# Side-chain swaps in a minibinder against a Sutterella toxin

The target was the type II toxin-antitoxin system death-on-curing family toxin from Sutterella.

Target sequence: MTACIRHLAAEEIIRVHDLAVEVFGGLPGVVSQGKVEALIARVINFSAYEGIDDLYALAAMYCIAIARGHVFSDGNKRASMNSAILFLLRNGVRLRSVPGLDDVIVRTAAGEMRLPELAEYFRKMPQTVLRR

Starting minibinder: MNEKESEIFRKMLWFVRLRGLELAARGKLSPEEKEAVKDAAALIFNFEFGEDKPISKKQYKKFKKEMKKFAEIANKYLNQ

Structure prediction before any mutation:
């Protein structure tokens, strides 16, 4: 049996964002919880419809959607990065730190990183793939 | 800070990031535990995206104490 992909719940993304705002400052709050839910639904539906089980492509979809989706009052770039990292960790991929990750996220928000490029970036990051 | 200490510090930063994300996502921290996680994250997140300045030995020692508290919280919630 193929492993099930474990997606993020909207409240998890919101909690991660809220903590980052408390730490780094910025305007608290989500523009709409429904927008976060719709974002997750789009990622899940894309995965199911296209038959995609590539974790790095899905992580890139979370990252792009949040970075450009304006789902929070502030901190969308940080929330996008943290959500992609959490998604991969949830699914058994523990990324390790590299220089330049923040530049990648900035380029993603600016439309300079496309889905295949960002997915390959995550795939090539130093990482440990955890069993099951 | 020497090169070894800098590498250990960067690994501790990333550990707090990963475990902090898991703890935040679960939403089960007491107010006191949330403050301890915020304290550890504030020291680390400022250096992750901030200046490439060396941290003083006093700041590093304080960070190591905060890391111990953080690790205890993470073990409480994430070791199962």

All structures here were computed, so every effect on binding is a prediction and not a measurement.

## Trial 1: Lys34 to Tyr, Phe45 to Tyr

Tyrosine in place of both Lys34 and Phe45, on binder helix 2, outperformed the start in silico and gave the new working design. Lys34 had formed a salt bridge with target Glu22; Tyr34 hydrogen-bonded to that residue and lay against it and target Leu19. Tyr45 kept the contact with target Phe24. Neither swap could be credited alone.

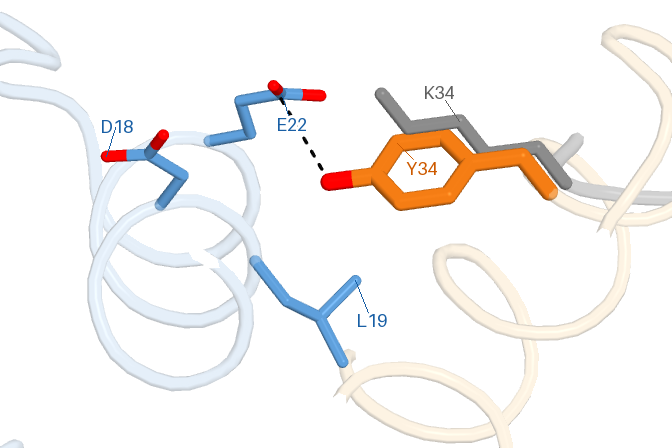
Tyrosine (orange) in place of Lys34 (gray), with target Asp18, Leu19 and Glu22 (blue). The close-ups each come from a single predicted structure, whose polar contacts are dashed; the description keeps to bonds found in a majority of the models.

## Trial 2: Phe15 to Lys, Glu66 to Thr

Lysine in place of Phe15 (helix 1) and threonine in place of Glu66 (helix 3) were predicted to be advantageous and were carried forward. Neither position held a lasting target contact before or after, and binder Lys38 lost its packing against target Glu22. The contacts did not explain the gain.

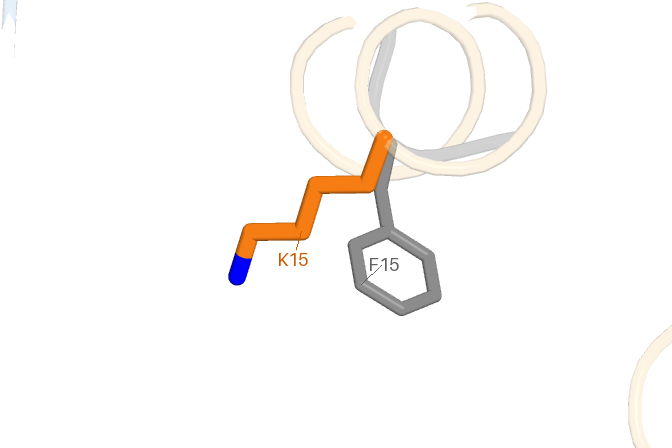
Lysine in place of Phe15, with no target residue near enough to draw.

## Trial 3: Arg17 to Leu, Gly20 to Pro

Leucine in place of Arg17 and proline in place of Gly20, both on helix 1, were predicted to be severely damaging and were dropped. The variant could not be placed reliably on the target. Arg17 had donated a hydrogen bond to target Asn82, which a leucine side chain cannot do. Gly20 had only grazed target Leu19, but proline there may have distorted the helix.

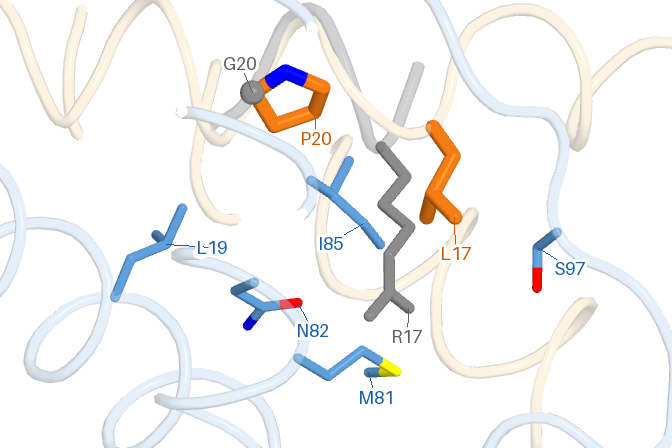
Leucine in place of Arg17 and proline in place of Gly20, near target Leu19, Asn82 and Ile85.

## Trial 4: Leu21 to Ala, Ala25 to Val

With alanine in place of Leu21 and valine in place of Ala25, the binder greatly underperformed in silico, and the working design stood. No dependable complex emerged. On helix 1, Leu21 had rested against target Val16, Asn82 and Ile85, while Ala25 met target Glu12 and hydrogen-bonded through its backbone to target Arg15. Alanine may have left a hollow, and branched valine may have crowded a tight spot.

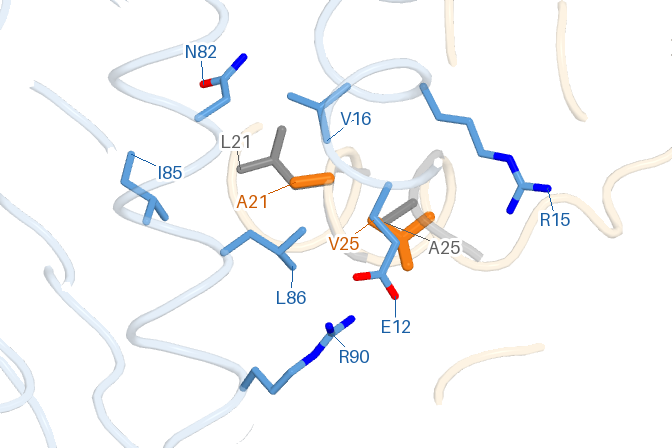
Alanine in place of Leu21 and valine in place of Ala25, near target Glu12, Val16 and Ile85.

## Trial 5: Leu18 to Met, Leu21 to Gln

Methionine in place of Leu18 and glutamine in place of Leu21, on helix 1, underperformed by a wide margin in silico and were not kept. Position 18 shifted its contact from target Arg94 to Ile85. Gln21 still touched target Val16 and Asn82 and added a hydrogen bond to the latter, but lost Ile85. Binder Lys38 again packed against target Glu22. The new hydrogen bond may not have repaid the cost of burying a polar amide.

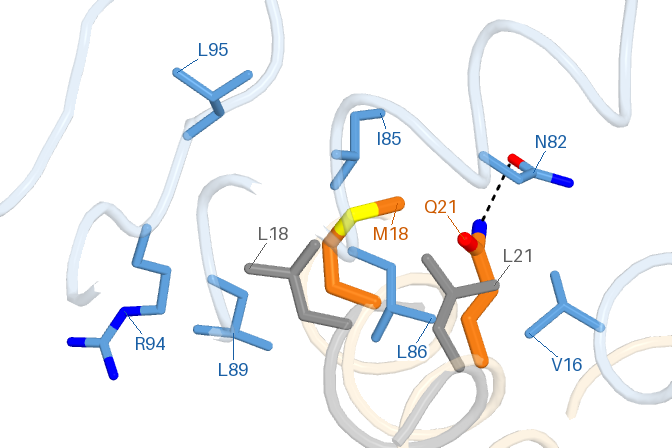
Methionine in place of Leu18 and glutamine in place of Leu21, with target Asn82, Ile85 and Arg94.

## Trial 6: Leu21 to Gln, Glu22 to Phe

Glutamine in place of Leu21 with phenylalanine in place of binder Glu22 was predicted to be highly damaging and was discarded. Its position on the target was uncertain. The binder's Glu22, on helix 1, had leaned on target Leu89. A ring might suit that neighbor, but any benefit was inseparable from the probable cost of a polar residue at 21.

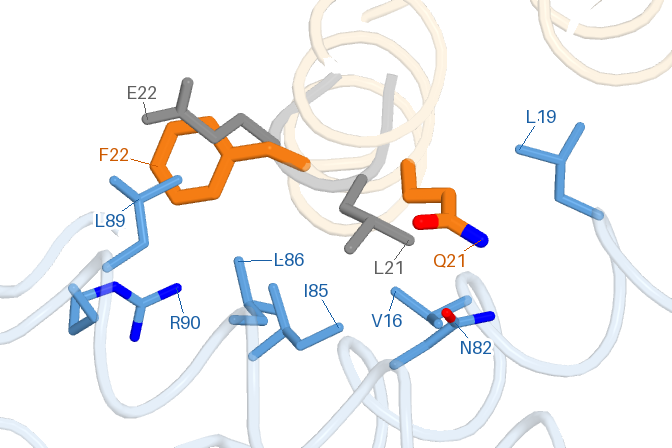
Glutamine in place of Leu21 and phenylalanine in place of binder Glu22, overlaid on the earlier pose near target Ile85 and Leu89.

## Trial 7: Leu21 to Glu, Ala41 to Gly

Glutamate in place of Leu21 and glycine in place of Ala41 underperformed heavily in silico, leaving the working design unchanged. Modeling gave no trustworthy arrangement. A charge probably fitted poorly between target Val16 and Ile85. Ala41 had only brushed target Val23, though flexible glycine could have loosened helix 2.

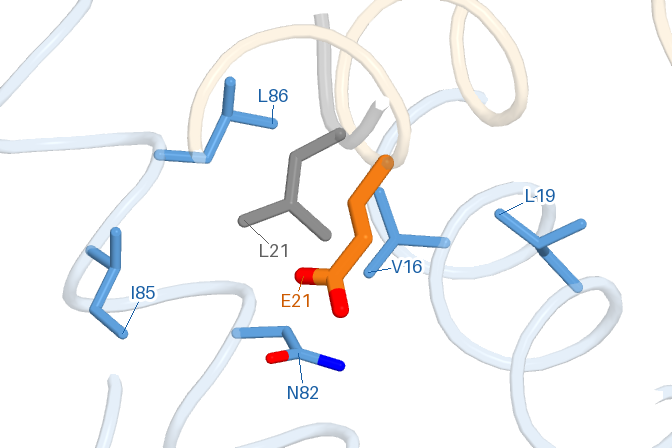
Glutamate in place of Leu21, laid onto the earlier pose beside target Val16, Asn82 and Ile85.

## Trial 8: Lys38 to Glu, Phe49 to Leu

Glutamate in place of Lys38 (helix 2) and leucine in place of Phe49 (a loop) were predicted to be very damaging and were set aside. No binding mode was well supported. Lys38 had lain against target Leu19 and paired with target Glu22, so charge reversal plausibly turned attraction into repulsion. Phe49 had made only light contact with target Arg78 and Asp102.

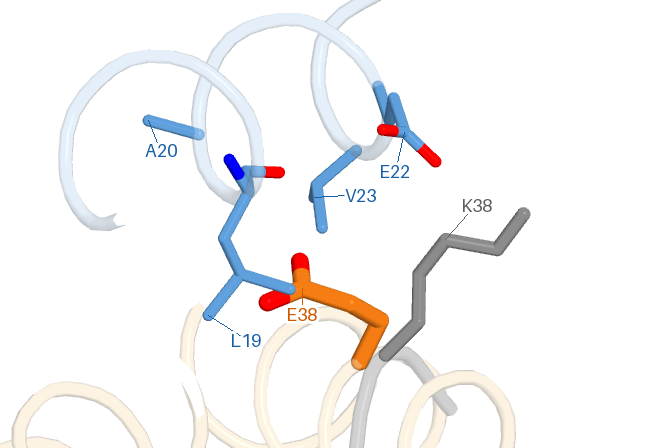
Glutamate in place of Lys38, superposed on the earlier pose with target Leu19, Glu22 and Val23.

## Trial 9: Ala24 to Gly, Arg26 to Glu

On helix 1, glycine in place of Ala24 and glutamate in place of Arg26 underperformed in silico and were not retained. Ala24 had sat against target Leu19, whereas Gly24 merely skimmed it and target Arg15. Position 26 stayed in faint contact with that arginine, and binder Lys38 gained packing against target Glu22. Losing the alanine methyl may have cost both packing and helix stability.

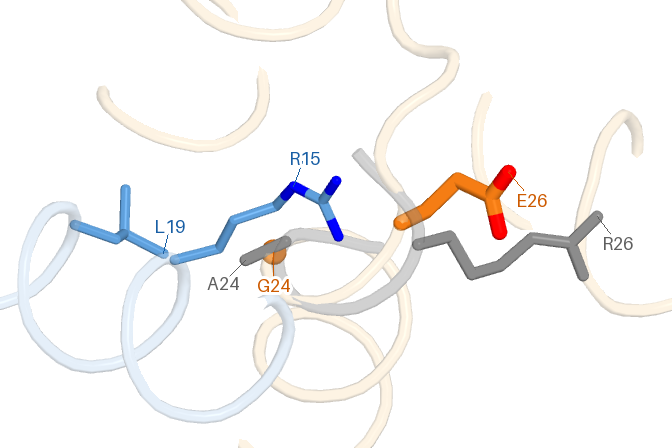
Glycine in place of Ala24 and glutamate in place of Arg26, with target Arg15 and Leu19.

## Trial 10: Ala25 to Tyr, Tyr45 to Ile

Tyrosine in place of Ala25 with isoleucine in place of Tyr45 was predicted to be strongly damaging and went no further. The complex was too uncertain to show new contacts. A large ring may not have fitted where Ala25 approached target Glu12 and Arg15, and isoleucine removed the aromatic partner of target Phe24.

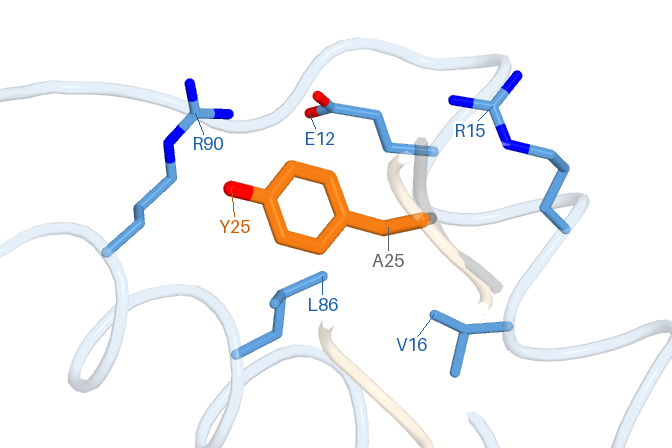
Tyrosine in place of Ala25, near target Glu12, Arg15 and Val16.

## Trial 11: Lys38 to Leu, Phe49 to Leu

The variant with leucine in place of both Lys38 and Phe49 sharply underperformed in silico and was dropped. It found no reliable seat on the target. Leucine would not repel target Glu22, but neither could it keep the salt bridge. Since trial 8 also carried Leu49, loss of the Phe49 ring could equally have explained both results.

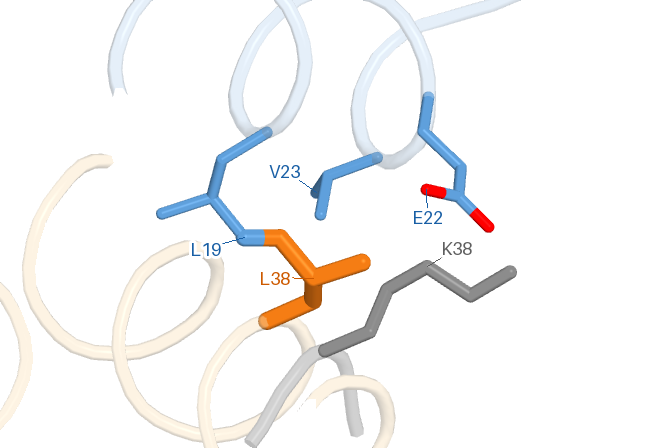
Leucine in place of Lys38, with target Leu19, Glu22 and Val23.

## Trial 12: Leu21 to Asn, Glu22 to Asp

Asparagine in place of Leu21 and aspartate in place of binder Glu22 were predicted to be severely damaging, so the working design stayed. The variant's placement was unresolved. These short polar residues may have lost the packing against target Ile85 and Leu89, and both favor helices less than those they replaced.

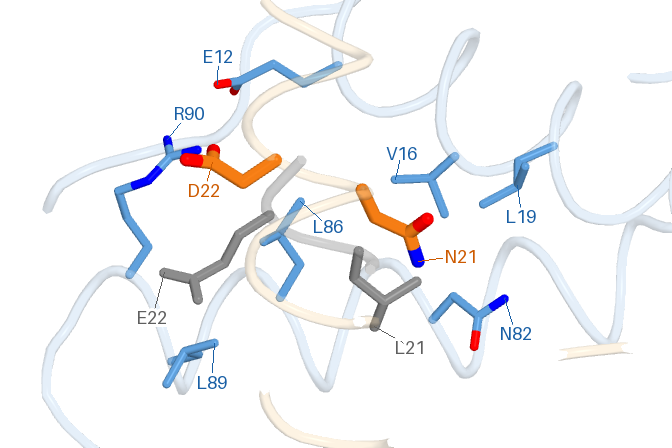
Asparagine in place of Leu21 and aspartate in place of binder Glu22, overlaid on the earlier pose near target Val16, Asn82 and Leu89.

## Trial 13: Arg26 to Lys, Asn75 to Lys

Lysine in place of both Arg26 and Asn75 was predicted to be tolerated, with essentially no change, and was not carried forward. Lys26 preserved the charge and the glancing contact with target Arg15, while position 75, on helix 3, remained off the interface. Binder Lys38 picked up packing against target Glu22 without evident benefit.

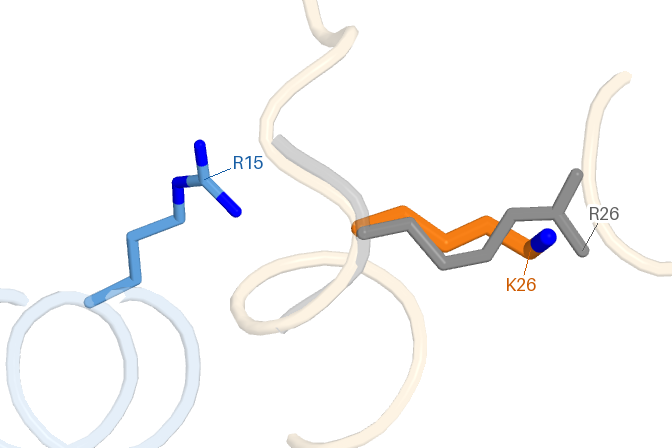
Lysine in place of Arg26, beside target Arg15.

## Trial 14: Leu21 to Lys, Ala24 to Lys

With lysine in place of both Leu21 and Ala24, the binder underperformed drastically in silico and was discarded. No convincing complex formed. The original residues had covered hydrophobic surface on target Val16, Leu19 and Ile85, which probably accommodated two long, charged side chains poorly.

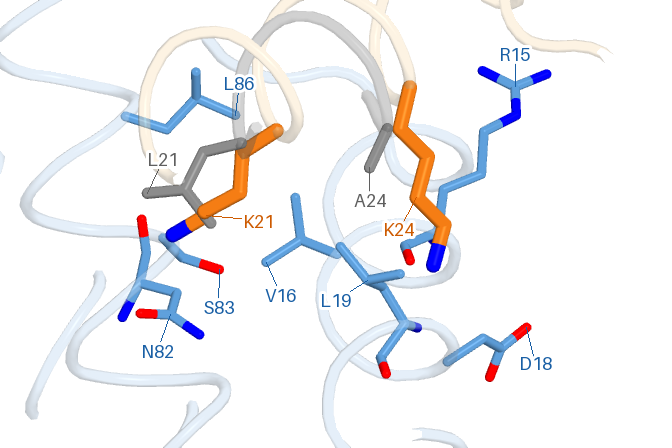
Lysine in place of Leu21 and Ala24, laid onto the earlier pose near target Val16, Leu19 and Asn82.

## Trial 15: Leu21 to Glu, Ala42 to Leu

Glutamate in place of Leu21 and leucine in place of Ala42 were predicted to be highly damaging, and neither was kept. The binder's orientation was in doubt. As in trial 7, a buried carboxylate was a likely cause. Ala42, on helix 2, had scarcely reached target Val23, and the effect of enlarging it could not be separated.

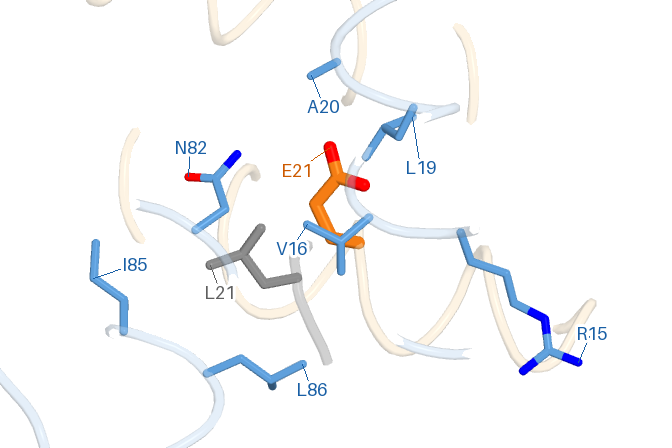
Glutamate in place of Leu21, superposed on the earlier pose with target Val16, Asn82 and Ile85.

## Trial 16: Leu21 to Gln, Ala25 to Gln

Glutamine in place of both Leu21 and Ala25 greatly underperformed in silico and was set aside. The model did not settle on a credible interface. One amide may have disturbed the hydrophobic contact with target Ile85, while the other may have been too bulky beside target Glu12 and Arg15.

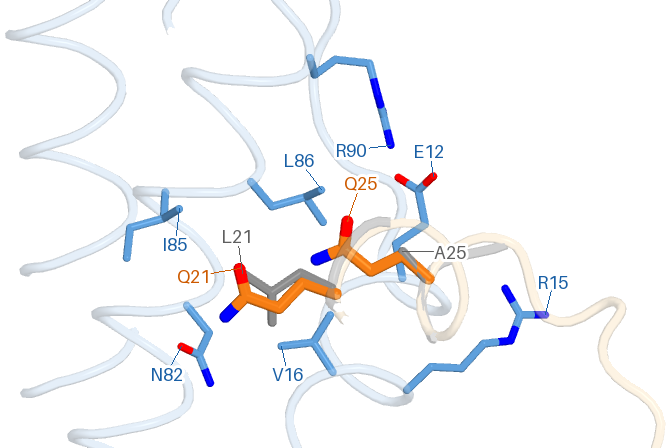
Glutamine in place of Leu21 and Ala25, overlaid on the earlier pose near target Glu12, Arg15 and Ile85.

## Trial 17: Glu3 to Lys, Ala41 to Ser

Lysine in place of Glu3 and serine in place of Ala41 were predicted to be tolerated but brought no gain, so the working design stood. Position 3, early in helix 1, had no stable target contact either way. Ser41 brushed target Val23, as alanine had, and also Leu19, suggesting room for a small polar group.

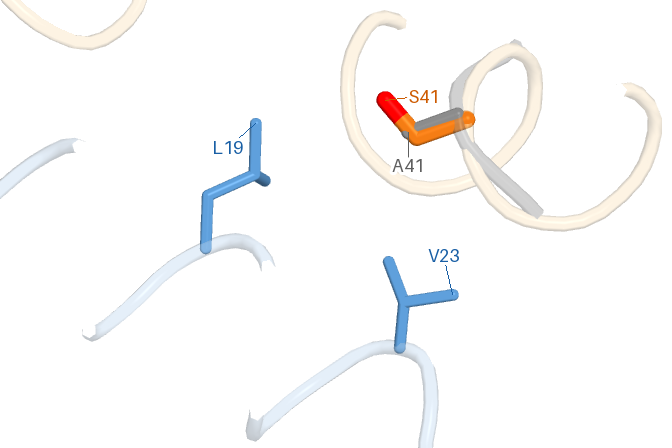
Serine in place of Ala41, with target Leu19 and Val23.

## Trial 18: Arg17 to Lys, Tyr34 to Lys

Lysine in place of both Arg17 and Tyr34 outperformed the working design in silico and replaced it. Lys17 kept the hydrogen bond to target Asn82. Lys34 gave up tyrosine's packing and hydrogen bond to restore the salt bridge with target Glu22. Target Val16 now met binder Ala24 instead of Leu21, while binder Lys38 and Tyr45 gained packing against target Glu22 and Ala20, respectively. The helices may have seated slightly differently, through either swap or both.

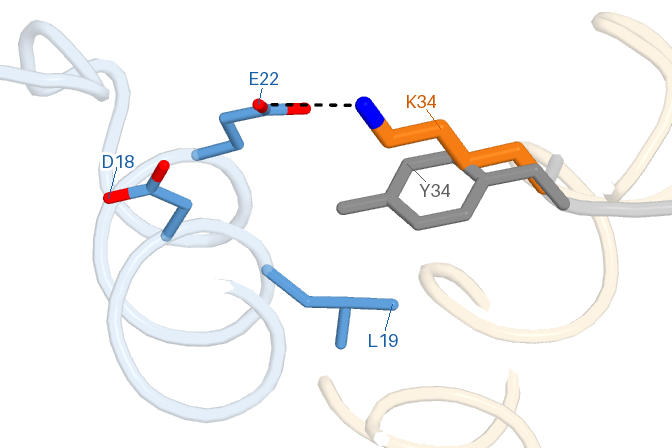
Lysine in place of Tyr34, with target Asp18, Leu19 and Glu22.

## Trial 19: Ser30 to Thr, Lys34 to Tyr

Threonine in place of Ser30 and tyrosine in place of Lys34 underperformed in silico and were not adopted. Loop position 30 had no persistent target contact in either form. Tyr34 again traded the salt bridge for a hydrogen bond to target Glu22 and packing against it and Leu19. Target Val16 returned from binder Ala24 to Leu21, and Tyr45 lost target Ala20 and Arg78. This near reversal of trial 18 suggested that lysine suited position 34 better and that trial 1 may have gained through Tyr45, although no variant isolated either.

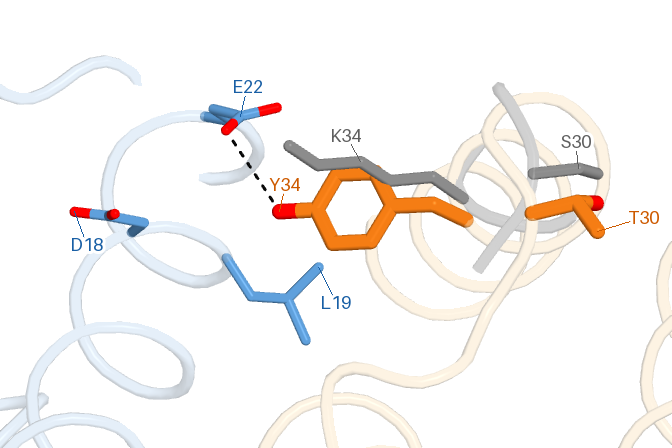
Threonine in place of Ser30 and tyrosine in place of Lys34, with target Asp18, Leu19 and Glu22.

## The resulting design and what the predictions favor

The best design came from trial 18 and far outperformed the start in silico, with a confidently modeled interface. It carried lysine in place of Phe15 and Arg17, tyrosine in place of Phe45, and threonine in place of Glu66.

Final sequence: MNEKESEIFRKMLWKVKLRGLELAARGKLSPEEKEAVKDAAALIYNFEFGEDKPISKKQYKKFKKTMKKFAEIANKYLNQ

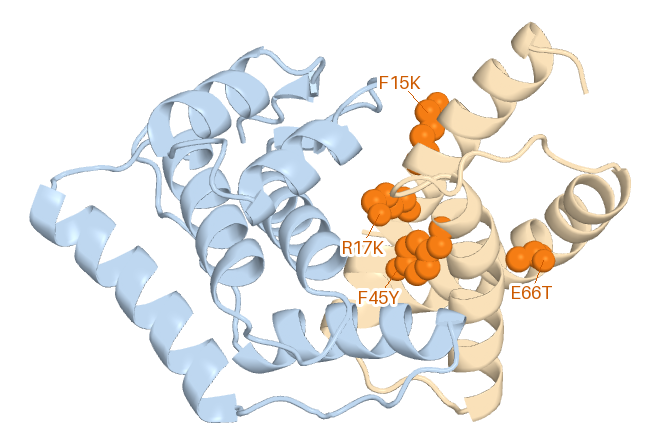
The final complex, with the target pale blue, the binder pale orange and side chains that differ from the start as orange spheres.

On helix 1, the predictions favored leucine at 21, against target Asn82 and Ile85. Every variant with a smaller, polar or charged residue there did far worse, though each carried a second swap. They also favored alanines at 24 and 25, close to target Glu12, Arg15, Val16 and Leu19, and a hydrogen-bond donor at 17 for target Asn82. Trp14, never varied, lay against target Ile85, Leu95, Arg96, Ser97 and Leu101 and hydrogen-bonded to the Leu95 backbone.

On helix 2 and the following loop, the predictions favored lysines at 34 and 38 to pair with target Glu22, and aromatic rings at 45 and 49. In the final model, Tyr45 covered target Ala20, Val23, Phe24 and Arg78. Phe49 nestled among target Lys77, Arg78, Met81, Asp102, Ile105 and Val106, and binder Glu48 formed a salt bridge with target Arg78.

As far as paired swaps could show, the predictions argued against polarity at binder position 21, bulk at 24 or 25, loss of the positive charge at 38 or of either ring, and new proline or glycine within the contacting helices.